Target, Roadblock/LAMTOR2 domain-containing protein from unclassified Euryarchaeota: MDETLHRILNDLVAMPPVEGAMVLTSRGRILAACIPGGTDAKSLARECREVLDAGTETLAPDGSDLVRVDLRGTGGSTVVLRAGKDAILAVMTSTRTPESLSLELSRAAEAVRRAVR

Starting minibinder: MKEEFSKEEKENMKLLFELAKLAFKILKEEAEADIPDGLKVKVIVNGKPLPVKKDGKEVEITVITEKR

Predicted complex (target, then binder):
């Protein structure tokens, strides 16, 4: 499982706009991470889970599940995706939202879903 | 993948997460909140923008939901 998750993350970070990626449990525990050194991975994981929780609480009253949140700022973007019931994929990208990566992010989230089950 | 995020990049990521949580709080409460001068928050749900207004630097949040 860890080797599979690291392979998925390594493939993601090999793509030019991707600066880092993490796989978390649904509760925010880190299962695998490929992020730049000196970065507080635990703090980032907590923030990603908190954003998903806040978005779900706000937007899920109609019975839908929140699947993806794109956070775009001037200094870069963070995409947080649900990977099934049990996992979260977080991807940090350069200054542009990676619409060209949307399919690859969905594929990676599906691969994570399968690996964490 | 870069070797390290710069101090500025780390600070921007932290701000991005804080503004996202604030934006959801504003939407949930329909309340005014203090957004720092020079920042904008833009929330898009399934391709539709929702009203969170302020002038300044822009933070865009795009949310995709899926029915079960």
């Amino acid at each position: 499982m860890d080797e599979t998750l690291h392979r998925i993350l390594n493939d993601l970070v090999a793509m030019p706009p991707v600066e880092g990626a993490m796989v978390l449990t649904s509760r925010g525990r880190i299962l695998a991470a490929c992020i730049p050194g000196g970065t507080d991975a635990k703090s980032l994981a907590r923030e990603c889970r908190e954003v998903l929780d806040a978005g779900t609480e706000t937007l899920a009253p109609d019975g839908s599940d929140l699947v993806r949140v794109d956070l775009r700022g001037t200094g870069g973007s963070t995409v947080v995706l649900r990977a099934g019931k049990d996992a979260i994929l977080a991807v940090m990208t350069s200054t542009r939202t990676p619409e060209s990566l949307s399919l690859e992010l969905s594929r990676a989230a599906e691969a994570v879903r399968r690996a964490v089950r | 993948m870069k070797e390290e995020f710069s101090k500025e990049e780390k600070e921007n990521m932290k701000l991005l997460f804080e503004l996202a949580k604030l934006a959801f709080k504003i939407l949930k409460e329909e309340a005014e909140a203090d957004i720092p001068d020079g920042l904008k928050v833009k929330v898009i749900v399934n391709g539709k923008p929702l009203p969170v207004k302020k002038d300044g630097k822009e933070v865009e949040i795009t949310v995709i939901t899926e029915k079960r």

All structures and binding effects here are predictions, not measurements, and may be mistaken.

## Design 1

With F17S, E58Q and T65L, the binder ranks worse than the template (the best design so far, here the starting sequence). No reliable pose is predicted. Binder F17, in the helix, nestles among target L44, E47, C48, V51, L71 and T78, whereas E58 and T65 only graze the target. Leaving a small, polar serine in that largely hydrophobic site is the likeliest cause.

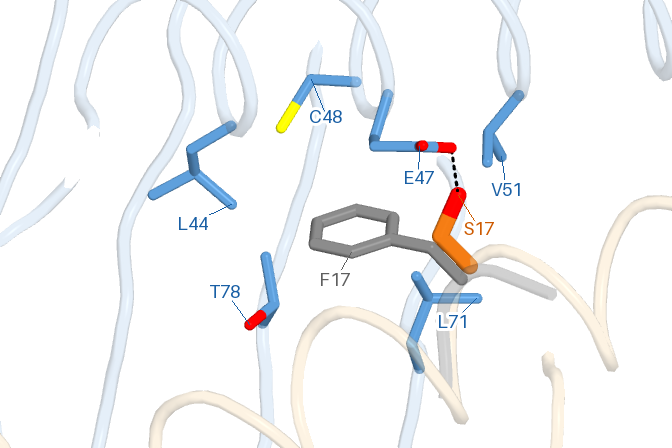
F17S beside target L44, C48, V51 and L71, with the old side chain gray, the new one orange and target residues blue. Here and below, any dashes link polar atoms that lie close in one sampled model; the description keeps to bonds found in a majority of the models.

## Design 2

The predicted effect of E4Y and L16F is negative. In the template, binder E4 rests against target G37, and L16 against target L71. Both substitutions add an aromatic ring, but without a dependable model of the complex, neither can be singled out.

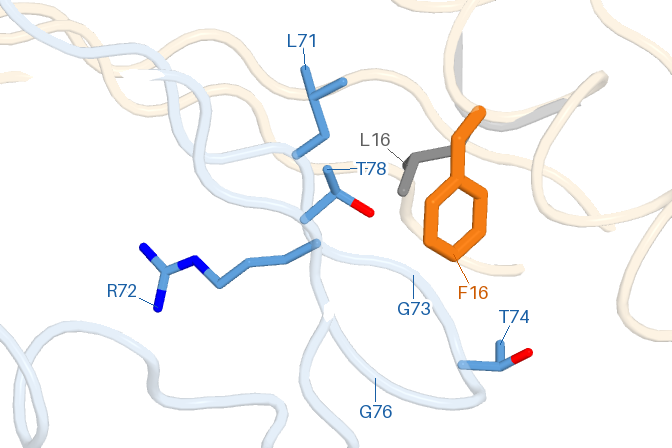
L16F with target L71, R72, G73 and T74.

## Design 3

N12Y with L16Y scores level with the template. Binder Y12 settles against target G75, which N12 only brushed. Y16 keeps the contact with target L71, reaches G73 and hydrogen-bonds to the backbone of T74 and G75. This target loop evidently has room for a large polar side chain, though the added contacts bring no net gain.

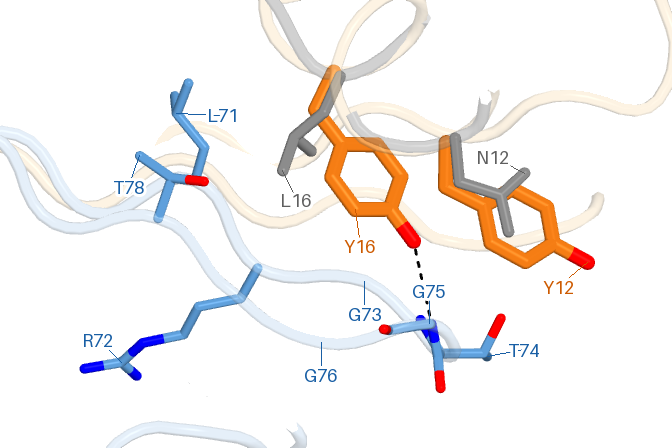
L16Y and N12Y near target L71 and the G73–G76 loop.

## Design 4

E3V plus F17R underperforms in silico, and the pose becomes uncertain. Binder E3 hydrogen-bonds to target G37 through its backbone, which valine could also do. F17R is more suspect, since it puts a charge where the ring met target L44, V51 and L71.

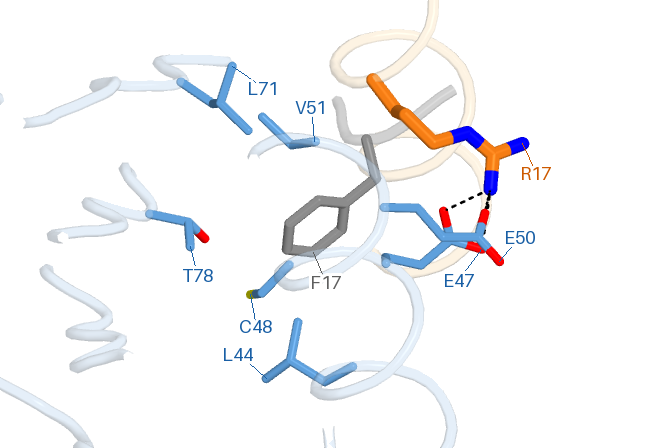
F17R among target L44, E47, V51 and L71.

## Design 5

Together, F5W, L16Q and F24Y leave the ranking essentially unchanged. Binder W5 keeps F5's contacts with target E19, P36 and T39, adds G20, I35, L44 and M92, and hydrogen-bonds to E19. Q16 stays against target L71 and hydrogen-bonds to T78 and the G76 backbone. Y24 remains on target A54, G55, T58 and L59, trading a hydrogen bond with T58 for one to the V51 backbone. Burying polar groups has a cost, which may offset the new bonds.

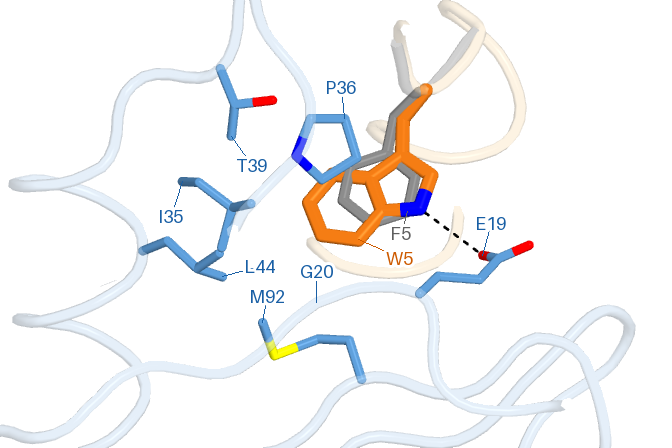
F5W with target E19, I35, P36, L44 and M92.

## Design 6

The combination of M1E, K10T and F24H is computed to be unfavorable and yields no trustworthy pose. In the template, binder M1 lies against target V13, C34, I35 and P36, K10 hydrogen-bonds to the target G38 backbone, and F24 covers target A54, G55, T58 and L59. Two hydrophobic side chains become more polar and the lysine's reach is lost, so any of the three could contribute.

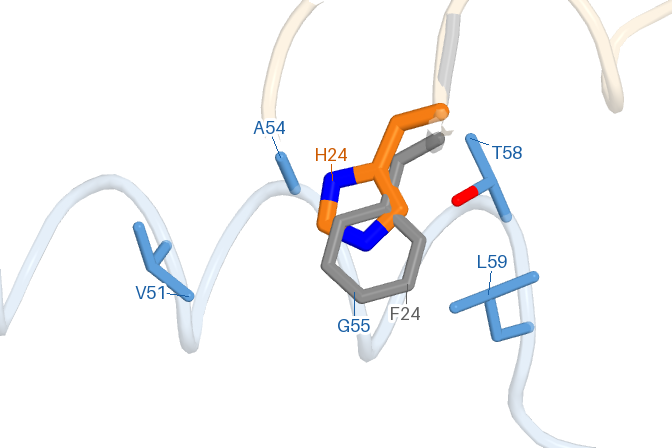
F24H facing target A54, G55, T58 and L59.

## Design 7

E18D and E58Q make no appreciable difference to the prediction. Binder D18, like E18, leaves a negative charge near target E47, and Q58 still only skims target R72, G73 and T74. E58Q is therefore an unlikely cause of the decline in design 1.

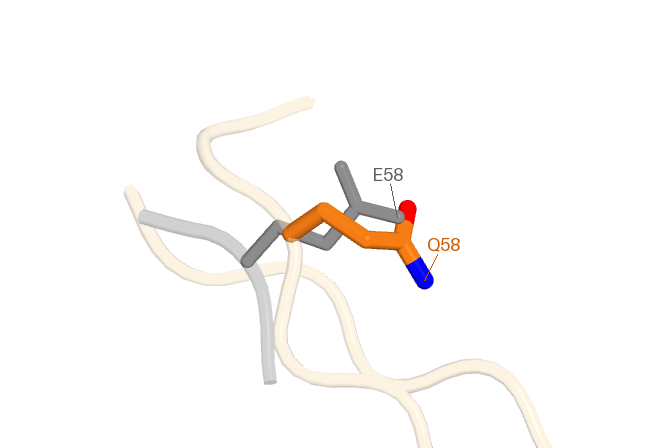
E58Q, with no target residue near enough to draw.

## Design 8

The design carrying L16F, E18K and K53I ranks alongside the template. Binder F16 extends from target L71 to R72 and G73. K18 removes the like-charge pairing with target E47 but makes no lasting contact, and position 53 stays off the interface. Since L16F is tolerated here, suspicion in design 2 shifts to E4Y or the pairing of the two.

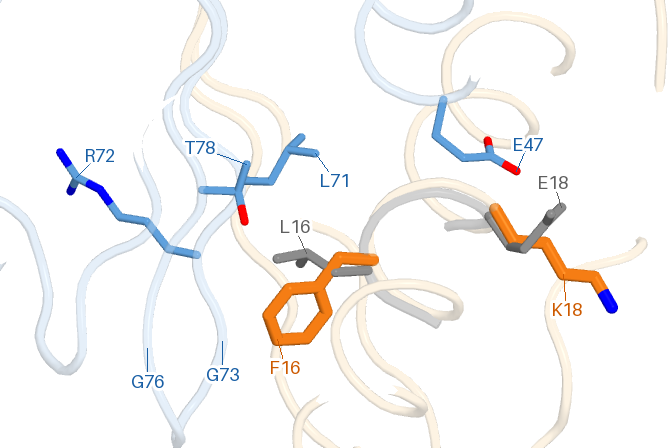
L16F and E18K with target E47, L71, R72 and G73.

## Design 9

With F17M, K21A and E66D, the binder scores below the template. Its pose cannot be placed with confidence. Methionine is hydrophobic but lacks F17's broad ring, and alanine cannot make binder K21's salt bridges to target E47 and E50. Aspartate shortens binder E66, which lies against target V67 and pairs with the D65 backbone. The first two losses seem more serious, but are not separated.

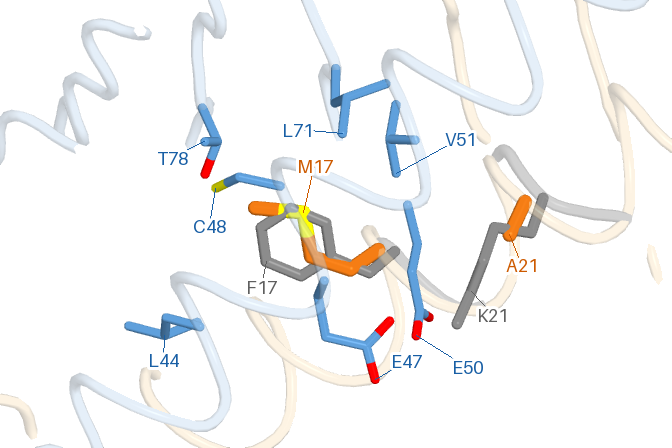
F17M and K21A opposite target E47, E50, V51 and L71.

## Design 10

E4K and T62S have a neutral predicted effect. Binder K4 only grazes target P36 and G37, loosening E4's contact with G37. S62 retains both the side-chain contact and the backbone hydrogen bond with target D70, so threonine's methyl group appears dispensable.

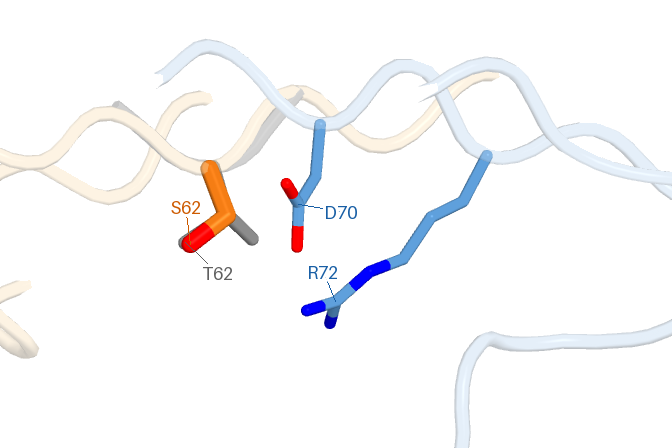
T62S next to target D70 and R72.

## Design 11

V59A with E60S performs about as well as the template in silico. Binder position 59 loses its faint contact with target R72, and S60 gives up both the salt bridge and the backbone hydrogen bond to it. The pose shifts, also breaking the backbone bond between binder T62 and target D70. The contacts do not explain why the ranking holds.

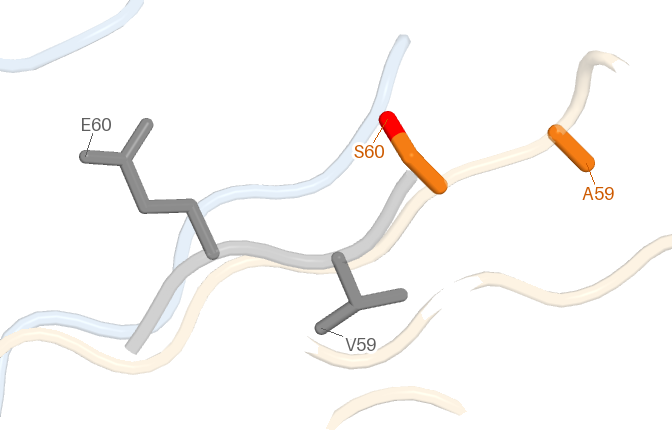
E60S and V59A, with the old binder laid onto the new pose and no target residue near enough to draw.

## Design 12

For L16Q, E60R and I64M, the ranking again stays about the same. Binder Q16 touches target L71 and hydrogen-bonds to the G76 backbone. R60 replaces the salt bridge to target R72 with a like-charge pairing, yet keeps the backbone bond. M64 likewise keeps its backbone bonds to target V67 and R68. This strand pairing seems to tolerate varied side chains.

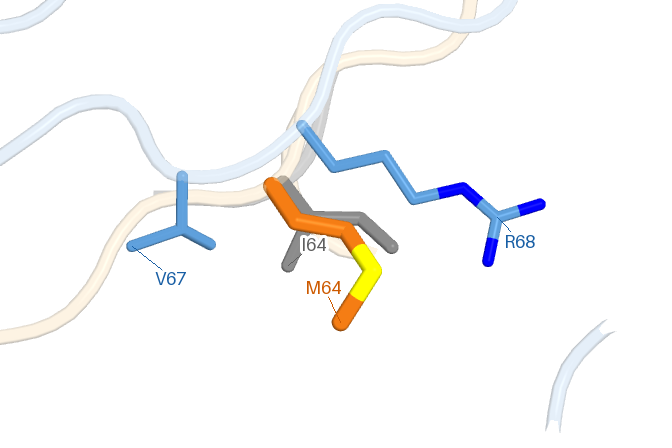
I64M alongside target V67 and R68.

## Design 13

The design with E3K, M13I and L16R outperforms the template in silico. Binder K3 preserves the backbone bond to target G37, and I13 lightly touches target L44, T78 and M92. Where L16 met only target L71, R16 also lies along G73, G76 and S77 and hydrogen-bonds to T78 and the backbone of T74 and G76. Arginine's long chain and multiple hydrogen-bond donors plausibly suit this loop, although its contribution is not isolated. All three substitutions pass into the new template.

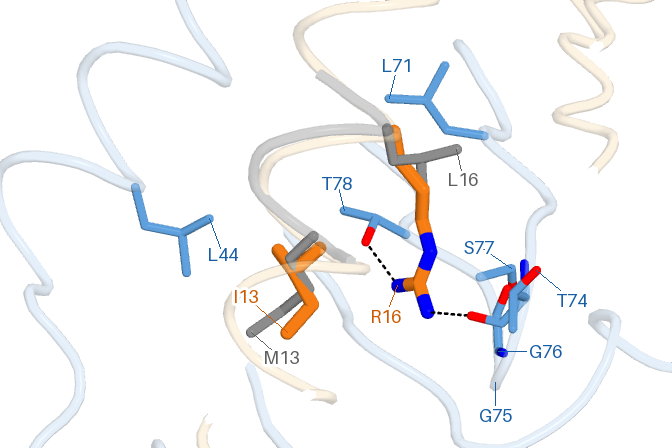
L16R and M13I with target L44, L71, T74, G76 and T78.

## Design 14

E4N, F24V and I64W score on a par with the new template. The pose shifts, and binder V24 meets target E47, E50 and V51, leaving F24's site on A54, G55, T58 and L59. N4 loses target G37, while W64 keeps its backbone bonds and adds target D70. Binder M1 leaves its patch, but F5, K10 and N12 gain contacts, which may compensate.

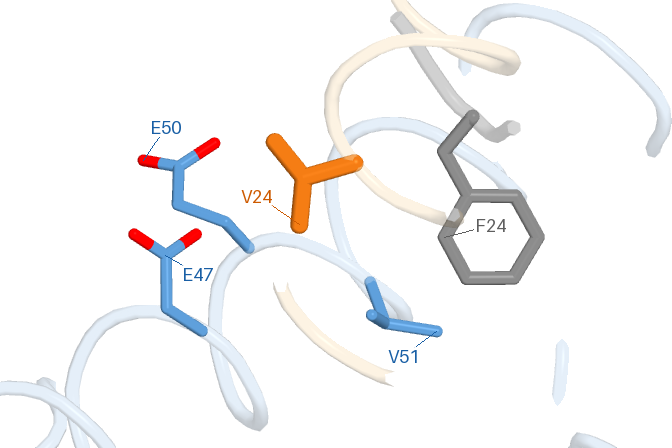
F24V near target E47, E50 and V51, with the old binder laid onto the new pose.

## Design 15

F17Q with F24A ranks far worse, and no credible pose emerges. The binder helix loses both rings that covered the target's hydrophobic surface, F17 around L44, V51 and L71, and F24 around T58 and L59. Polar glutamine and tiny alanine probably cannot replace that cover.

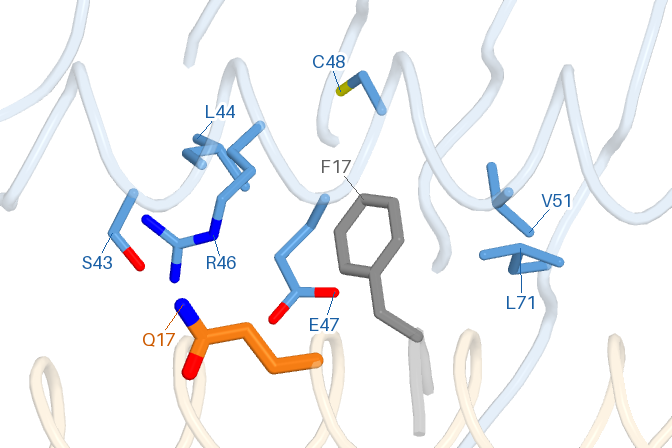
F17Q near target L44, E47, V51 and L71, with the variant laid onto the earlier design's pose.

## Design 16

The predicted effect of P51L and K54G is strongly positive. Neither binder position makes sustained contact with the target, before or after. Elsewhere, binder K57 gains target T74 and F24 loses target V51, which hardly explains so large a change. Removing a strand proline and placing glycine in a loop may help the binder's own fold. Both substitutions are kept.

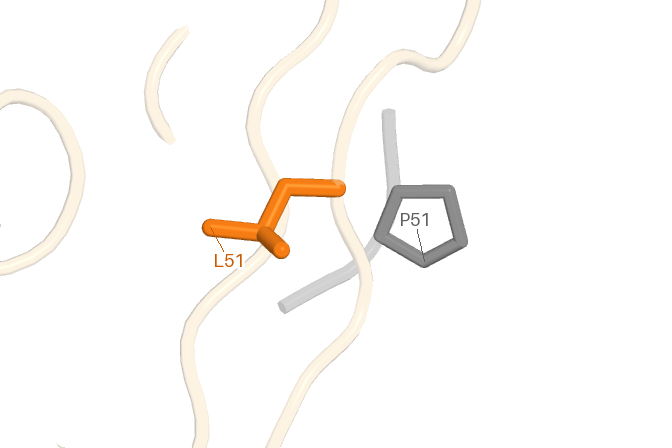
P51L, with no target residue near enough to draw.

## What the target wants

Design 16 is the best overall, carrying E3K, M13I, L16R, P51L and K54G. It ranks far above the start and has a confidently predicted interface.

Final sequence: MKKEFSKEEKENIKLRFELAKLAFKILKEEAEADIPDGLKVKVIVNGKPLLVKGDGKEVEITVITEKR

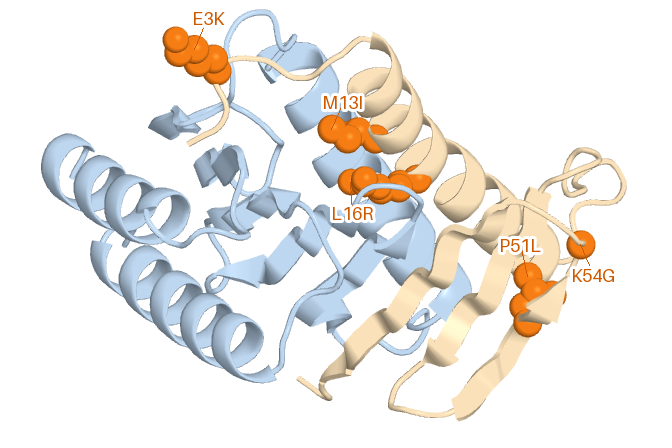
The final complex, with the target pale blue, the binder pale orange and side chains that differ from the start as orange spheres.

The predictions favor a binder helix with phenylalanine at 17, against target L44, C48, V51 and L71. Every design replacing it ranks worse, though always with other substitutions. Position 24 suits a hydrophobic or aromatic side chain, with phenylalanine or tyrosine covering target A54 to L59. Binder K21 and K28 complement target E47, E50 and E57. Position 16 accepts varied side chains, and the best design uses arginine to hydrogen-bond with target T74, G76 and T78.

Binder positions 60, 62, 64 and 66 pair through their backbone with the target strand from D65 to R72, and the first three tolerate substitution. Hydrophobic I61 and V63 cover target L71, L59, L66 and V69. The binder's N-terminal loop adds contacts around target E19, P36 and G37, with an aromatic ring at 5.

The predictions argue against small, polar or charged residues at 17, and especially against removing both rings at 17 and 24. Extra contacts alone often bring no computed gain, while positions away from the interface, such as 51 and 54, can matter greatly.